User: I want to learn what makes a binder better against one target, an RNA polymerase sigma-70 factor from Bacteroidota. The sequence may be only one domain of it: MQAEQTLLRQLRNADPTAFRRVYDRYVQRIYYFTTSFLKSPELAQQIVRDVFTTLWERRSTLDEDIPLNGYLFTMTYGLVIAAFRERHSQCQPQEILQRLTTQSGTDTEEQVLYQELELLYQQAVAQLPPRRREIYLLSRHEGYTSQQIADRMNLSTRTIEDHLMQAYDTLGAYFQRHTY
The starting binder is a 94-residue minibinder: MSVKEKAAIFAYAELFDDYDDDFLVIDLGKLLMKLILLINEGGSKEEVEEFIKDEIKKIAKKFGMSEEETEKLVNRLISLFEKYYEEFKKKENQ

Predicted starting complex, target first:
């Protein structure tokens, strides 16, 4: 809550660290949302890039009272609709949602997609050096703040944030290389 | 985008932050798309809320959630939808 509002304020002020933290918080979630409907890793990666490019370009006009997650998913929803329409240009607009809700894969096909994405995520995390991986997992999966991790590991918050930033870079590069 | 569509998207996005299970989150996304379809077909606020209840119960059964966890999820999403519906409805009238 307070950390979210501070992050949003830093983002409005063009803080690249804040942008990276927003990216890492939402990139996987936007990717999974998109792939569940479009079944194209290439389209999903393009939509992820478009969402965050738009966020960066429009960061100074963000309303601090608008929840960032709602803003991001509004963009994602619109891009999924647009990408589907582009590939099905004869489909009427009102039919798009019907087709998206019915074309979700069978349980078997859907399970294969989820397994591939989970394996890719695990492989990306495995690229992290052990200390950096521990810091990343504490932040991502245990919800610790950088200060809490710093206290736990007897390191400075600057050191923790440097590790998280480099973890984000590694994960982003790995996804880009392996989902194209 | 209608007030109801915005409310559904924002409620989903906030609920999405509460959960770590990627498969559950994907099924909640499918619920969102069906919900927006209901809204675009003229579904009332009350029809939307009943749909949420029915669909979450199906998802909860699929994932083996307890009755307590299921009720918490249902109440949370409905509460978030109502919250954002009222917020966006007020902004539309101003």
């Amino acid at each position: 809550m307070q950390a979210e509002q501070t992050l949003l304020r830093q983002l409005r002020n063009a803080d690249p660290t804040a942008f990276r933290r927003v990216y890492d918080r939402y990139v996987q979630r936007i990717y999974y949302f998109t792939t569940s409907f479009l079944k194209s890793p290439e389209l999903a990666q393009q939509i992820v890039r478009d969402v965050f490019t738009t966020l960066w370009e429009r960061r100074s006009t963000l309303d601090e009272d608008i929840p960032l997650n709602g803003y991001l998913f509004t963009m994602t929803y619109g891009l999924v609709i647009a990408a589907f329409r582009e590939r099905h240009s004869q489909c009427q607009p009102q039919e798009i949602l019907q087709r998206l809700t019915t074309q979700s894969g069978t349980d078997t096909e859907e399970q294969v997609l989820y397994q591939e994405l989970e394996l890719l995520y695990q492989q990306a995390v495995a690229q992290l050096p052990p200390r950096r991986r521990e810091i990343y997992l504490l932040s991502r999966h245990e919800g610790y703040t950088s200060q809490q991790i710093a206290d736990r590991m007897n390191l400075s918050t600057r050191t923790i944030e440097d590790h998280l930033m480099q973890a984000y870079d590694t994960l982003g590069a790995y996804f880009q290389r392996h989902t194209y | 985008m209608s007030v109801k569509e915005k409310a559904a998207i924002f409620a989903y996005a906030e609920l999405f932050d509460d959960y770590d299970d990627d498969f559950l989150v994907i099924d909640l996304g499918k619920l969102l798309m069906k919900l927006i379809l209901l809204i675009n077909e003229g579904g009332s606020k009350e029809e939307v809320e009943e749909f949420i209840k029915d669909e979450i119960k199906k998802i909860a059964k699929k994932f083996g959630m307890s009755e307590e966890e299921t009720e918490k999820l249902v109440n949370r999403l409905i509460s978030l939808f109502e919250k954002y519906y009222e917020e966006f409805k007020k902004k539309e009238n101003q």
How does it sit on the target?

Advisor: Sigma-70 factors guide bacterial RNA polymerase to promoters. In the model, the binder lays its first two helices against a mostly helical surface of the target. From helix 1, Phe10 packs on the target's Ile66, Pro67 and Gly70, while Tyr12 and Ala13 meet its Phe73. Asp17 forms salt bridges with target Arg25 and Arg29. From helix 2, Leu32 and Met33 cover target Phe33, and Lys30 pairs with target Glu110. The structures are computed models, and every effect on binding given here is a computational prediction scored from the interface, not an experimental measurement.

User: The first step puts glutamate in place of Asp17, glutamate in place of Leu32 and arginine in place of Tyr84. How do these mutations change predicted affinity for the target?

Advisor: Asp17 pairs with target Arg25 and Arg29 and hydrogen-bonds to Tyr26 and Asn69. Leu32 packs on target Phe33, and Tyr84, on helix 4, packs on target Pro67. Together the mutations are predicted to lower affinity by a large margin, so the start remains the running best. The variant's pose is too uncertain to read new contacts from. One likely problem is a charged glutamate facing greasy Phe33, but the three changes can't be separated.

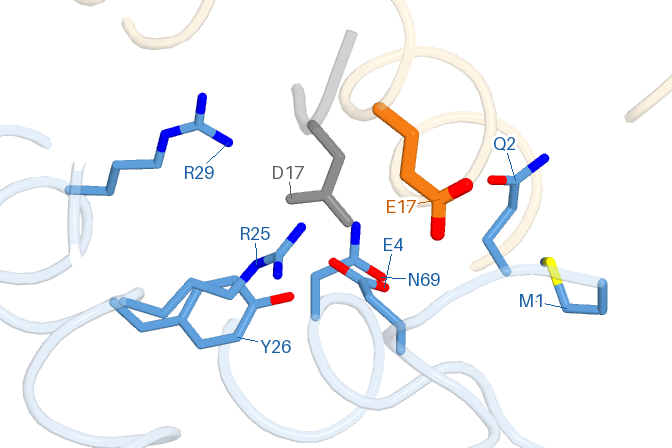
Glutamate in place of Asp17, with the old side chain gray, the new one orange and target residues including Arg25, Tyr26, Arg29 and Asn69 blue. Dashes in these pictures mark polar contacts in a single prediction; the text counts only contacts that most of the models share.

User: The next step puts isoleucine in place of Tyr12, glutamine in place of Phe16 and tryptophan in place of Asp22. Is the binder predicted to bind the target better with them?

Advisor: On helix 1, Tyr12 packs on target Phe33 and Phe73, and Phe16 on Arg29 and Phe73. Asp22, at the start of helix 2, hydrogen-bonds to target Gln28 and rests on Tyr32. The prediction is no, worse, and the set is dropped. Again the model doesn't settle on a trustworthy pose. Isoleucine and glutamine both remove aromatic rings near Phe73, which may contribute, though tryptophan could equally be at fault.

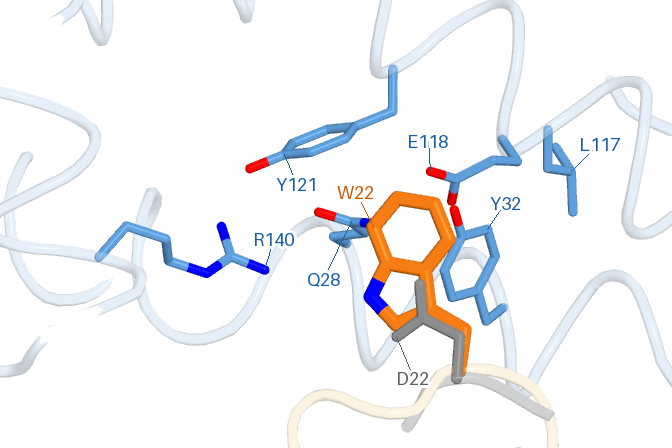
Tryptophan in place of Asp22, laid onto the earlier design's pose, with target residues including Gln28, Tyr32 and Glu118.

User: Now a single mutation: lysine in place of Phe23. How does it alter the way the binder recognises the target?

Advisor: Phe23, on helix 2, packs on target Tyr114. With lysine, recognition is predicted to improve, and this becomes the running best. The contacts don't explain why: the aromatic packing goes, and lysine holds no lasting contact in its place. A positive charge near the target's acidic Glu118 may help, but that is only a guess.

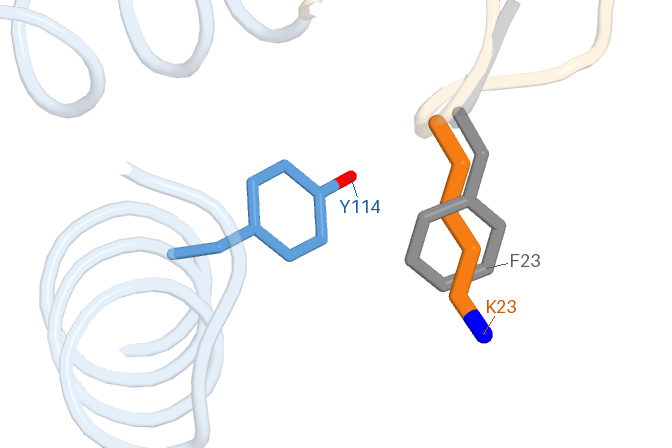
Lysine in place of Phe23, with target Tyr114.

User: From there, a step puts asparagine in place of Asp22, phenylalanine back in place of Lys23 and glycine in place of Ile26. How does that change predicted affinity?

Advisor: In the running best, Asp22 and Ile26 both pack on target Tyr32, while Lys23 touches nothing steadily. The set is predicted to leave affinity about unchanged, so it isn't carried forward. Asn22 makes only faint contacts, Phe23 now lies against target Glu118, and Gly26 offers a backbone hydrogen bond to Tyr114. Nearby Val25 also picks up Tyr32, which may offset some of the lost packing. An even result for three changes doesn't show that each is neutral.

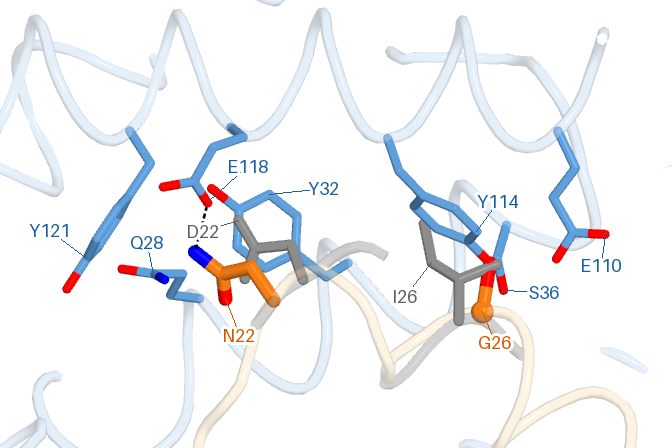
Asparagine in place of Asp22 and glycine in place of Ile26, with the old binder laid onto the new pose and target residues including Gln28, Tyr32 and Tyr114.

User: The next step puts methionine in place of Lys30 and glutamine in place of Lys34. Does the model predict better binding?

Advisor: Both lysines sit on helix 2. Lys30 packs on target Phe37, and in the starting model it also pairs with Glu110; Lys34 packs on Thr101. The prediction is no, much worse, and both lysines stay. Yet the new side chains do make contact: Met30 touches target Phe37, Thr101 and Gln103, and Gln34 keeps Thr101. The likelier loss is therefore positive charge near the acidic Glu110, not packing, though the pair can't be untangled.

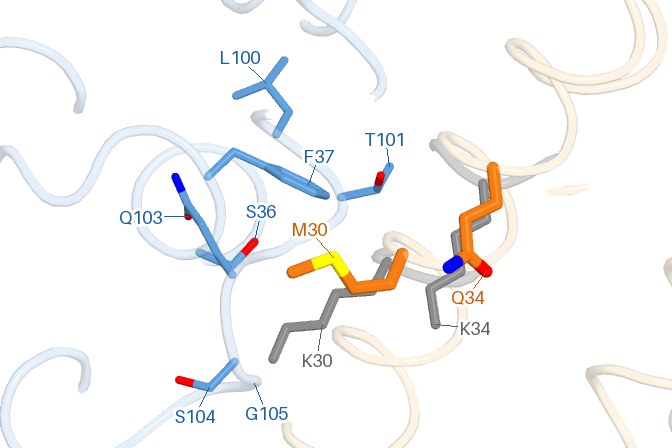
Methionine in place of Lys30 and glutamine in place of Lys34, with target residues including Phe37, Thr101 and Gln103.

User: Next, asparagine goes in place of Phe10, isoleucine in place of Tyr12 and asparagine in place of Lys34. How does this alter recognition?

Advisor: Phe10 fills a patch formed by target Ile66, Pro67 and Gly70. Tyr12 lies on Phe33 and Phe73, and Lys34 on Thr101. Recognition is predicted to worsen greatly, so the running best stands. No dependable pose emerges for the variant. Small, polar asparagine is a poor replacement for phenylalanine on a greasy patch, which probably matters here, but the other two mutations may share the blame.

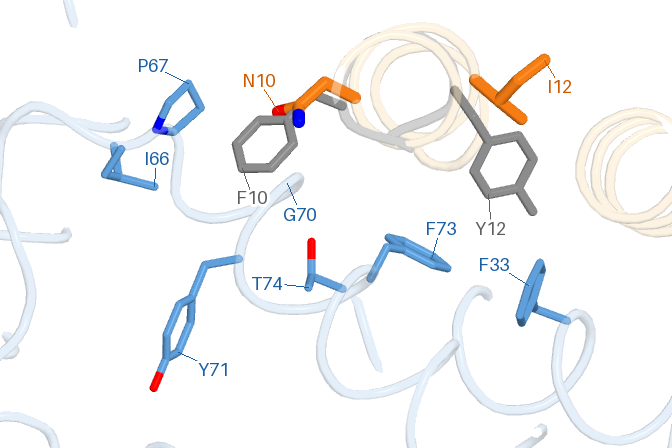
Asparagine in place of Phe10 and isoleucine in place of Tyr12, laid onto the earlier design's pose, with target residues including Phe33, Ile66, Pro67 and Phe73.

User: Another step puts alanine in place of Lys34 and phenylalanine in place of Leu37. How does it change predicted affinity?

Advisor: Lys34 packs on target Thr101, and Leu37, further along helix 2, on Leu97 and Gln98. The pair is predicted to lower affinity, and it is set aside. Phe37 actually gains contacts, reaching target Pro93, Ile96, Leu97 and Leu100, and Ala34 touches Leu100. Binder Ile36, however, loses Leu97. More greasy contact doesn't rescue the design; losing lysine's charge may be part of the cost, but the two changes aren't tested apart.

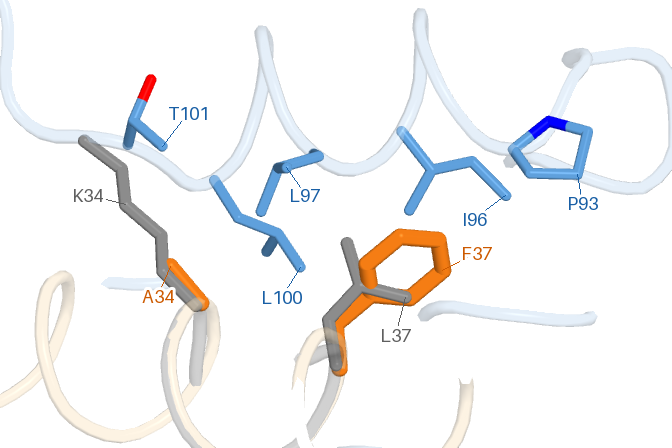
Alanine in place of Lys34 and phenylalanine in place of Leu37, with the old binder laid onto the new pose and target residues including Leu97, Leu100 and Thr101.

User: What about phenylalanine in place of Tyr12, valine in place of Phe16 and asparagine in place of Asp22? Is the binder predicted to bind better with these?

Advisor: Tyr12 packs on target Phe33 and Phe73, Phe16 on Arg29, and Asp22 on Tyr32. The prediction is yes, better, and all three mutations enter the running best. Phe12 keeps both aromatic partners, and Asn22 keeps Tyr32. Val16 contributes a backbone hydrogen bond to Arg29, although Asp17's salt bridge with that arginine disappears from the model. Phenylalanine suits a greasy aromatic surface without tyrosine's polar hydroxyl, a plausible help, but the gain belongs to the set.

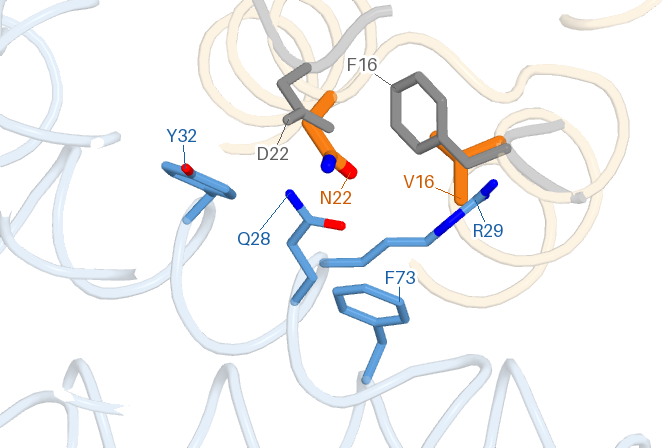
Valine in place of Phe16 and asparagine in place of Asp22, with target residues Gln28, Arg29, Tyr32 and Phe73.

User: On that design, leucine goes in place of Met33 and threonine in place of Lys34. How does recognition change?

Advisor: Met33 packs on target Phe33, Phe37 and Tyr77; Lys34 packs on Thr101. Recognition is predicted to worsen greatly, so neither mutation is kept. Leu33 retains Phe37 and Tyr77 but loses Phe33, and Thr34 only grazes Thr101. Threonine is shorter than lysine and uncharged, which may explain part of the drop. The share due to leucine is unknown.

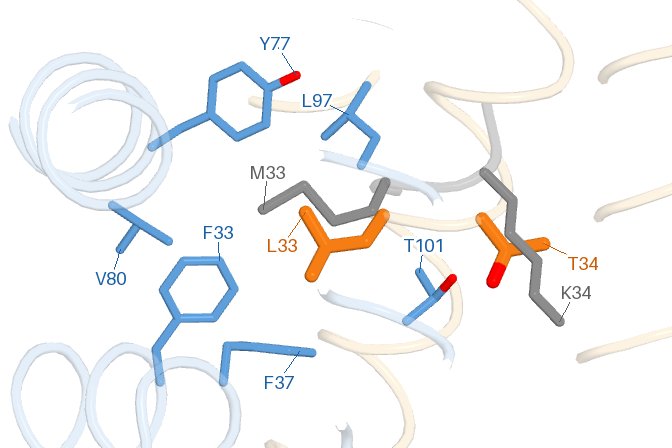
Leucine in place of Met33 and threonine in place of Lys34, with target residues including Phe33, Phe37, Tyr77 and Thr101.

User: The next step is a single mutation, lysine in place of Ala13. How does it change predicted affinity?

Advisor: Ala13, on helix 1, packs on target Asn69 and Phe73. Lysine is predicted to lower affinity by a large margin, and the alanine stays. The new pose is too unsure to show where the lysine goes. The likely reason is size: a long, charged chain has to fit where a single methyl group sat against the target.

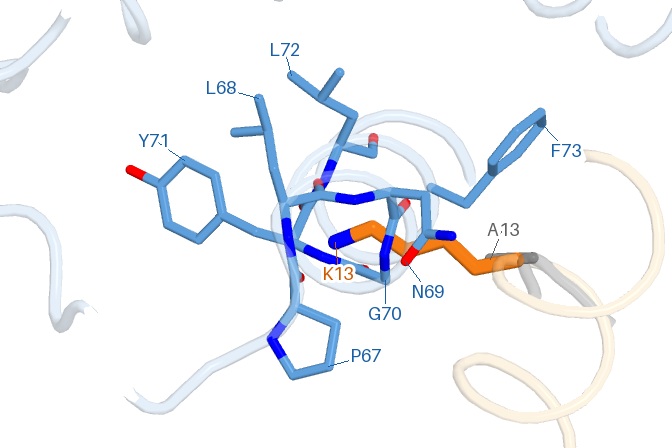
Lysine in place of Ala13, laid onto the earlier design's pose, with target residues including Asn69 and Phe73.

User: Now glutamine goes in place of Glu14 and alanine in place of Glu92. Does the model predict better binding?

Advisor: Glu14 only skims target Asn69, and Glu92, on helix 4, has no lasting contact with the target. The prediction is yes, better, and both mutations join the running best. Gln14 now hydrogen-bonds to target Asn69, a sensible match between two polar, uncharged side chains. Asp17 regains its salt bridge with Arg29, and Ile26 trades Tyr32 for Leu113. Ala92 still touches nothing, so glutamine is the more natural explanation, but the two aren't separated.

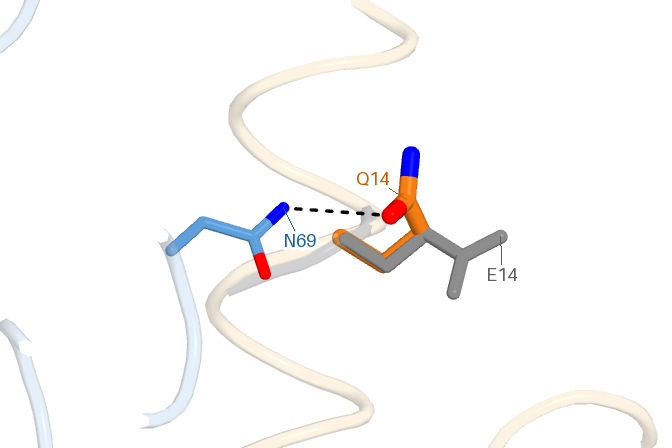
Glutamine in place of Glu14, with the old binder laid onto the new pose and target Asn69.

User: With that as the base, glycine goes in place of Leu32. How does this alter recognition?

Advisor: Leu32 packs on target Phe33 from helix 2. Recognition is predicted to worsen greatly, and the mutation is rejected. Gly32 has no side chain to cover Phe33 and merely brushes Tyr77. Asp17 also loses its salt bridge with Arg29 and its hydrogen bond to Tyr26. Since this mutation stands alone, the modelled loss is its own, most likely through the missing greasy side chain.

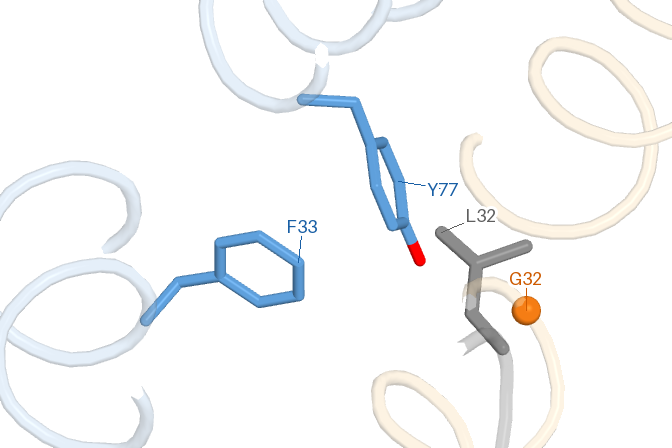
Glycine in place of Leu32, with target Phe33 and Tyr77.

User: The following step puts serine in place of Asp20 and arginine in place of Lys23. How does it change predicted affinity?

Advisor: Asp20, in the loop between the first two helices, pairs with target Arg29 and packs on Arg140. Lys23 now packs on target Leu117 and pairs with Glu118. The two mutations are predicted to leave affinity about unchanged, so the running best stays. Ser20 loses the salt bridge and rests on Tyr168 instead. Arg23 keeps the pairing with Glu118, as its positive charge would suggest, and also reaches Tyr121. That may balance the loss at position 20.

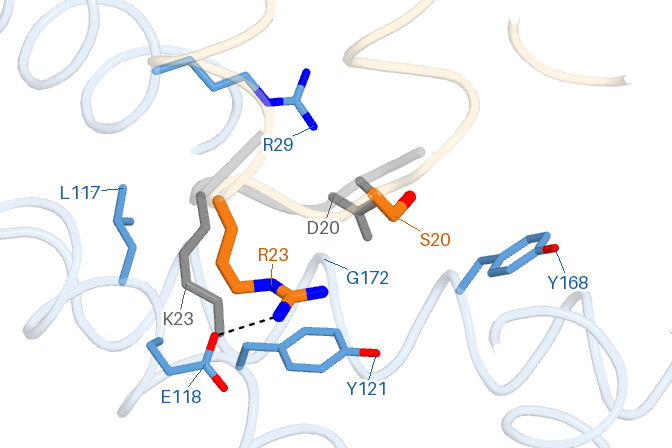
Serine in place of Asp20 and arginine in place of Lys23, with the old binder laid onto the new pose and target residues including Arg29, Glu118 and Tyr168.

User: Next, phenylalanine goes in place of Met1. Is the binder predicted to bind the target better?

Advisor: Met1, in the loop before helix 1, packs on target Thr74 and Tyr77. The prediction is no, about the same, and methionine remains. Phe1 packs on the same two residues. Both side chains are large and greasy, so one appears to stand in for the other.

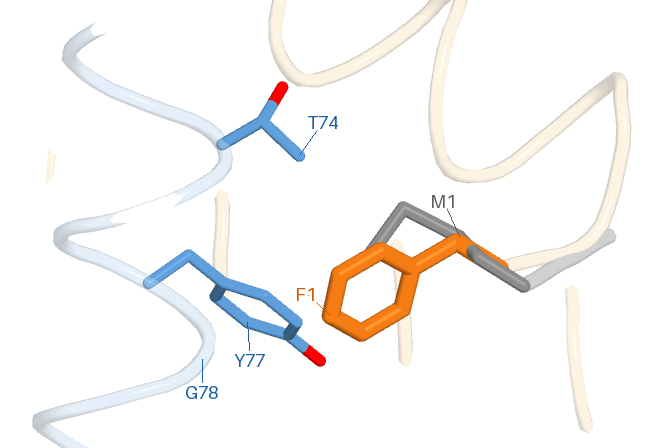
Phenylalanine in place of Met1, with target residues Thr74, Tyr77 and Gly78.

User: How is recognition altered by histidine in place of Met1, tyrosine in place of Asn22 and tryptophan in place of Val25?

Advisor: Met1 covers target Thr74 and Tyr77, Asn22 hydrogen-bonds to Gln28, and Val25 packs on Arg29 and Phe33. Recognition is predicted to be about unchanged, so none of the three is adopted. Tyr22 gains target Tyr32, Leu117 and Glu118, and Trp25 spreads over Gln28, Arg29 and Tyr32. Meanwhile His1 loses Thr74, Trp25 loses Phe33, and Asp17 switches its salt bridge from Arg29 to Arg25. Gains and losses may cancel.

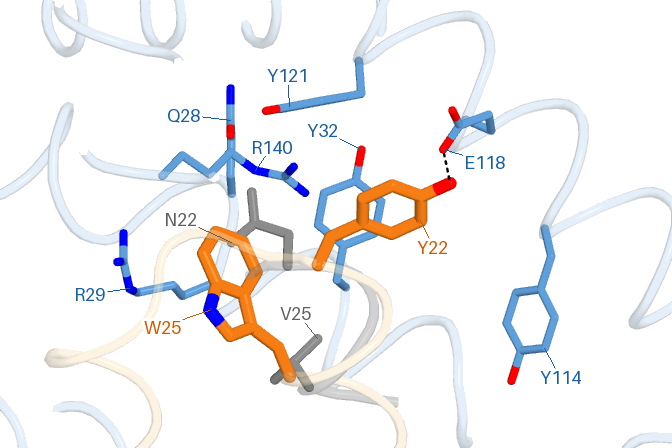
Tyrosine in place of Asn22 and tryptophan in place of Val25, with target residues including Gln28, Arg29, Tyr32 and Glu118.

User: One step tests glutamate in place of Asp17 by itself. How does it change predicted affinity?

Advisor: Asp17 pairs with target Arg29, hydrogen-bonds to Tyr26 and Asn69, and packs on Asn69. Glutamate is predicted to lower affinity, and aspartate stays. Glu17 keeps both hydrogen bonds but pairs with Arg25 instead of Arg29 and no longer packs on Asn69. The charge is the same, so the longer side chain is the likely cause: it seems to fit this polar corner less well.

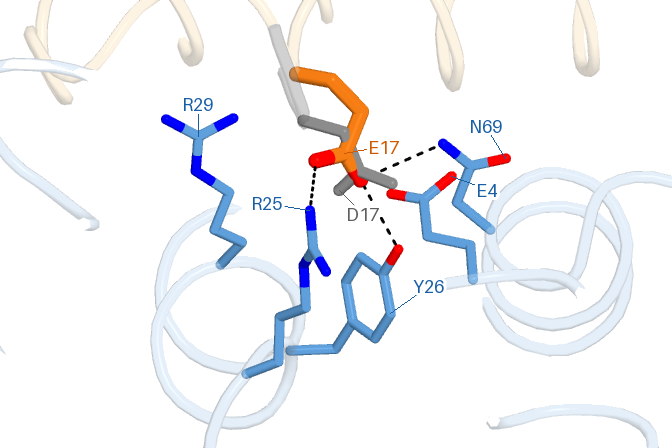
Glutamate in place of Asp17, with target residues including Arg25, Tyr26, Arg29 and Asn69.

User: Then alanine goes in place of Val25, glycine in place of Ile26 and glutamine in place of Gly29. Does the model predict better binding?

Advisor: Val25 packs on target Arg29 and Phe33. Ile26 packs against Ser36, Leu113, Tyr114 and Leu117, and Gly29 lightly touches Phe33 and Phe37. The prediction is no, much worse, and the running best holds. Ala25 and Gly26 are left with faint contacts, and Lys30 loses its salt bridge with Glu110. Gln29 does pack on Phe33 and Phe37, but that doesn't make up for the rest. Lost greasy bulk is the likely reason, though the three changes aren't tested apart.

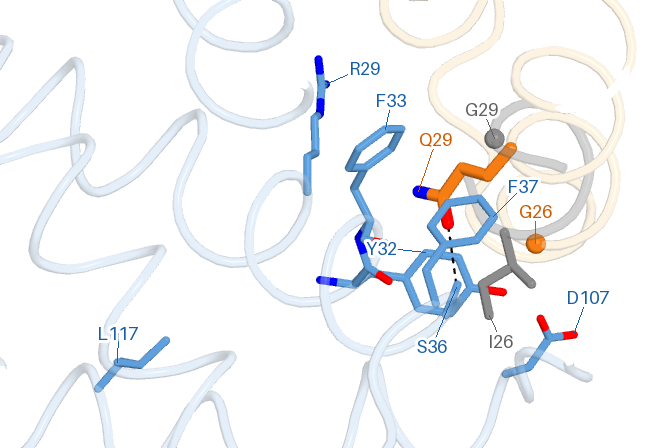
Glycine in place of Ile26 and glutamine in place of Gly29, with target residues including Tyr32, Phe33, Phe37 and Leu117.

User: What do leucine in place of Glu5, threonine in place of Phe10 and glutamate in place of Asp27 do to recognition?

Advisor: Glu5 scarcely meets target Tyr77, Phe10 packs on Ile66, Pro67 and Gly70, and Asp27 hydrogen-bonds to Tyr114. Recognition is predicted to worsen greatly, so all three are discarded. Leu5 gains nothing, Thr10 loses Ile66, and Glu27 loses Tyr114. Threonine's smaller, more polar side chain probably fills the greasy patch poorly, though Glu27 may cost something too.

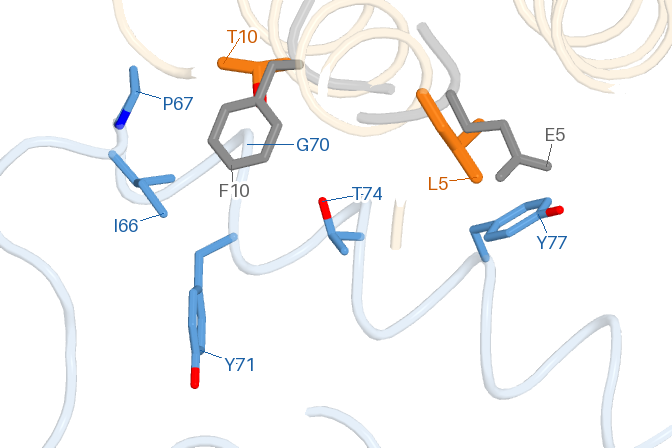
Leucine in place of Glu5 and threonine in place of Phe10, with target residues including Ile66, Pro67, Gly70 and Tyr77.

User: So which design comes out on top?

Advisor: The overall best is the one carrying Phe12, Gln14, Val16, Asn22, Lys23 and Ala92. It is predicted to bind far better than the start, though whether it binds at all is untested. Its sequence is: MSVKEKAAIFAFAQLVDDYDDNKLVIDLGKLLMKLILLINEGGSKEEVEEFIKDEIKKIAKKFGMSEEETEKLVNRLISLFEKYYEEFKKKANQ

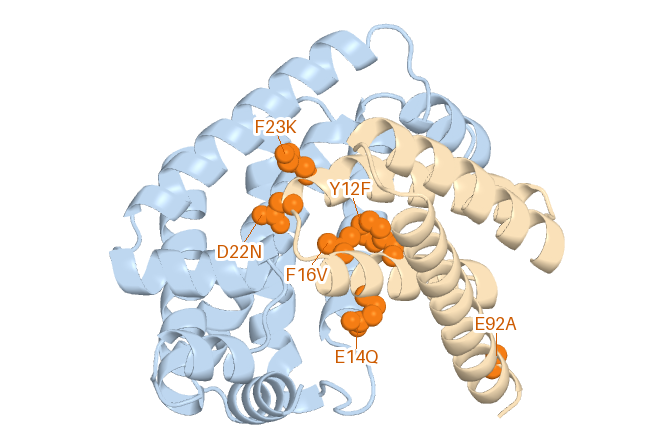
The whole final complex, with the target pale blue, the binder pale orange and the side chains that differ from the start shown as orange spheres.

User: What does this target want from a binder?

Advisor: The predictions favor a greasy core edged with well-placed charge. The firmest lessons come from single mutations. Position 32 needs a greasy side chain on target Phe33, position 13 something as small as alanine, and position 17 aspartate, not the longer glutamate. Position 23 does better with lysine than with phenylalanine when changed alone, and position 1 accepts methionine or phenylalanine.

Other lessons rest on combined mutations and are less certain. Position 10 seems to want a large greasy side chain against Ile66 and Pro67, since both polar replacements sit in much weaker designs. Position 12 appears to favor an aromatic ring, and position 26 greasy bulk, although glycine there also appears in one neutral set. Lysine looks worth keeping at positions 30 and 34: every set that removes Lys34 is predicted to be worse. Glutamine at 14 suits target Asn69.

What to avoid, then, is charge or missing bulk against Phe33, a long side chain at position 13, and the loss of positive charge near Glu110. Extra contacts alone are no guide, since some variants gain them and are still predicted to bind worse.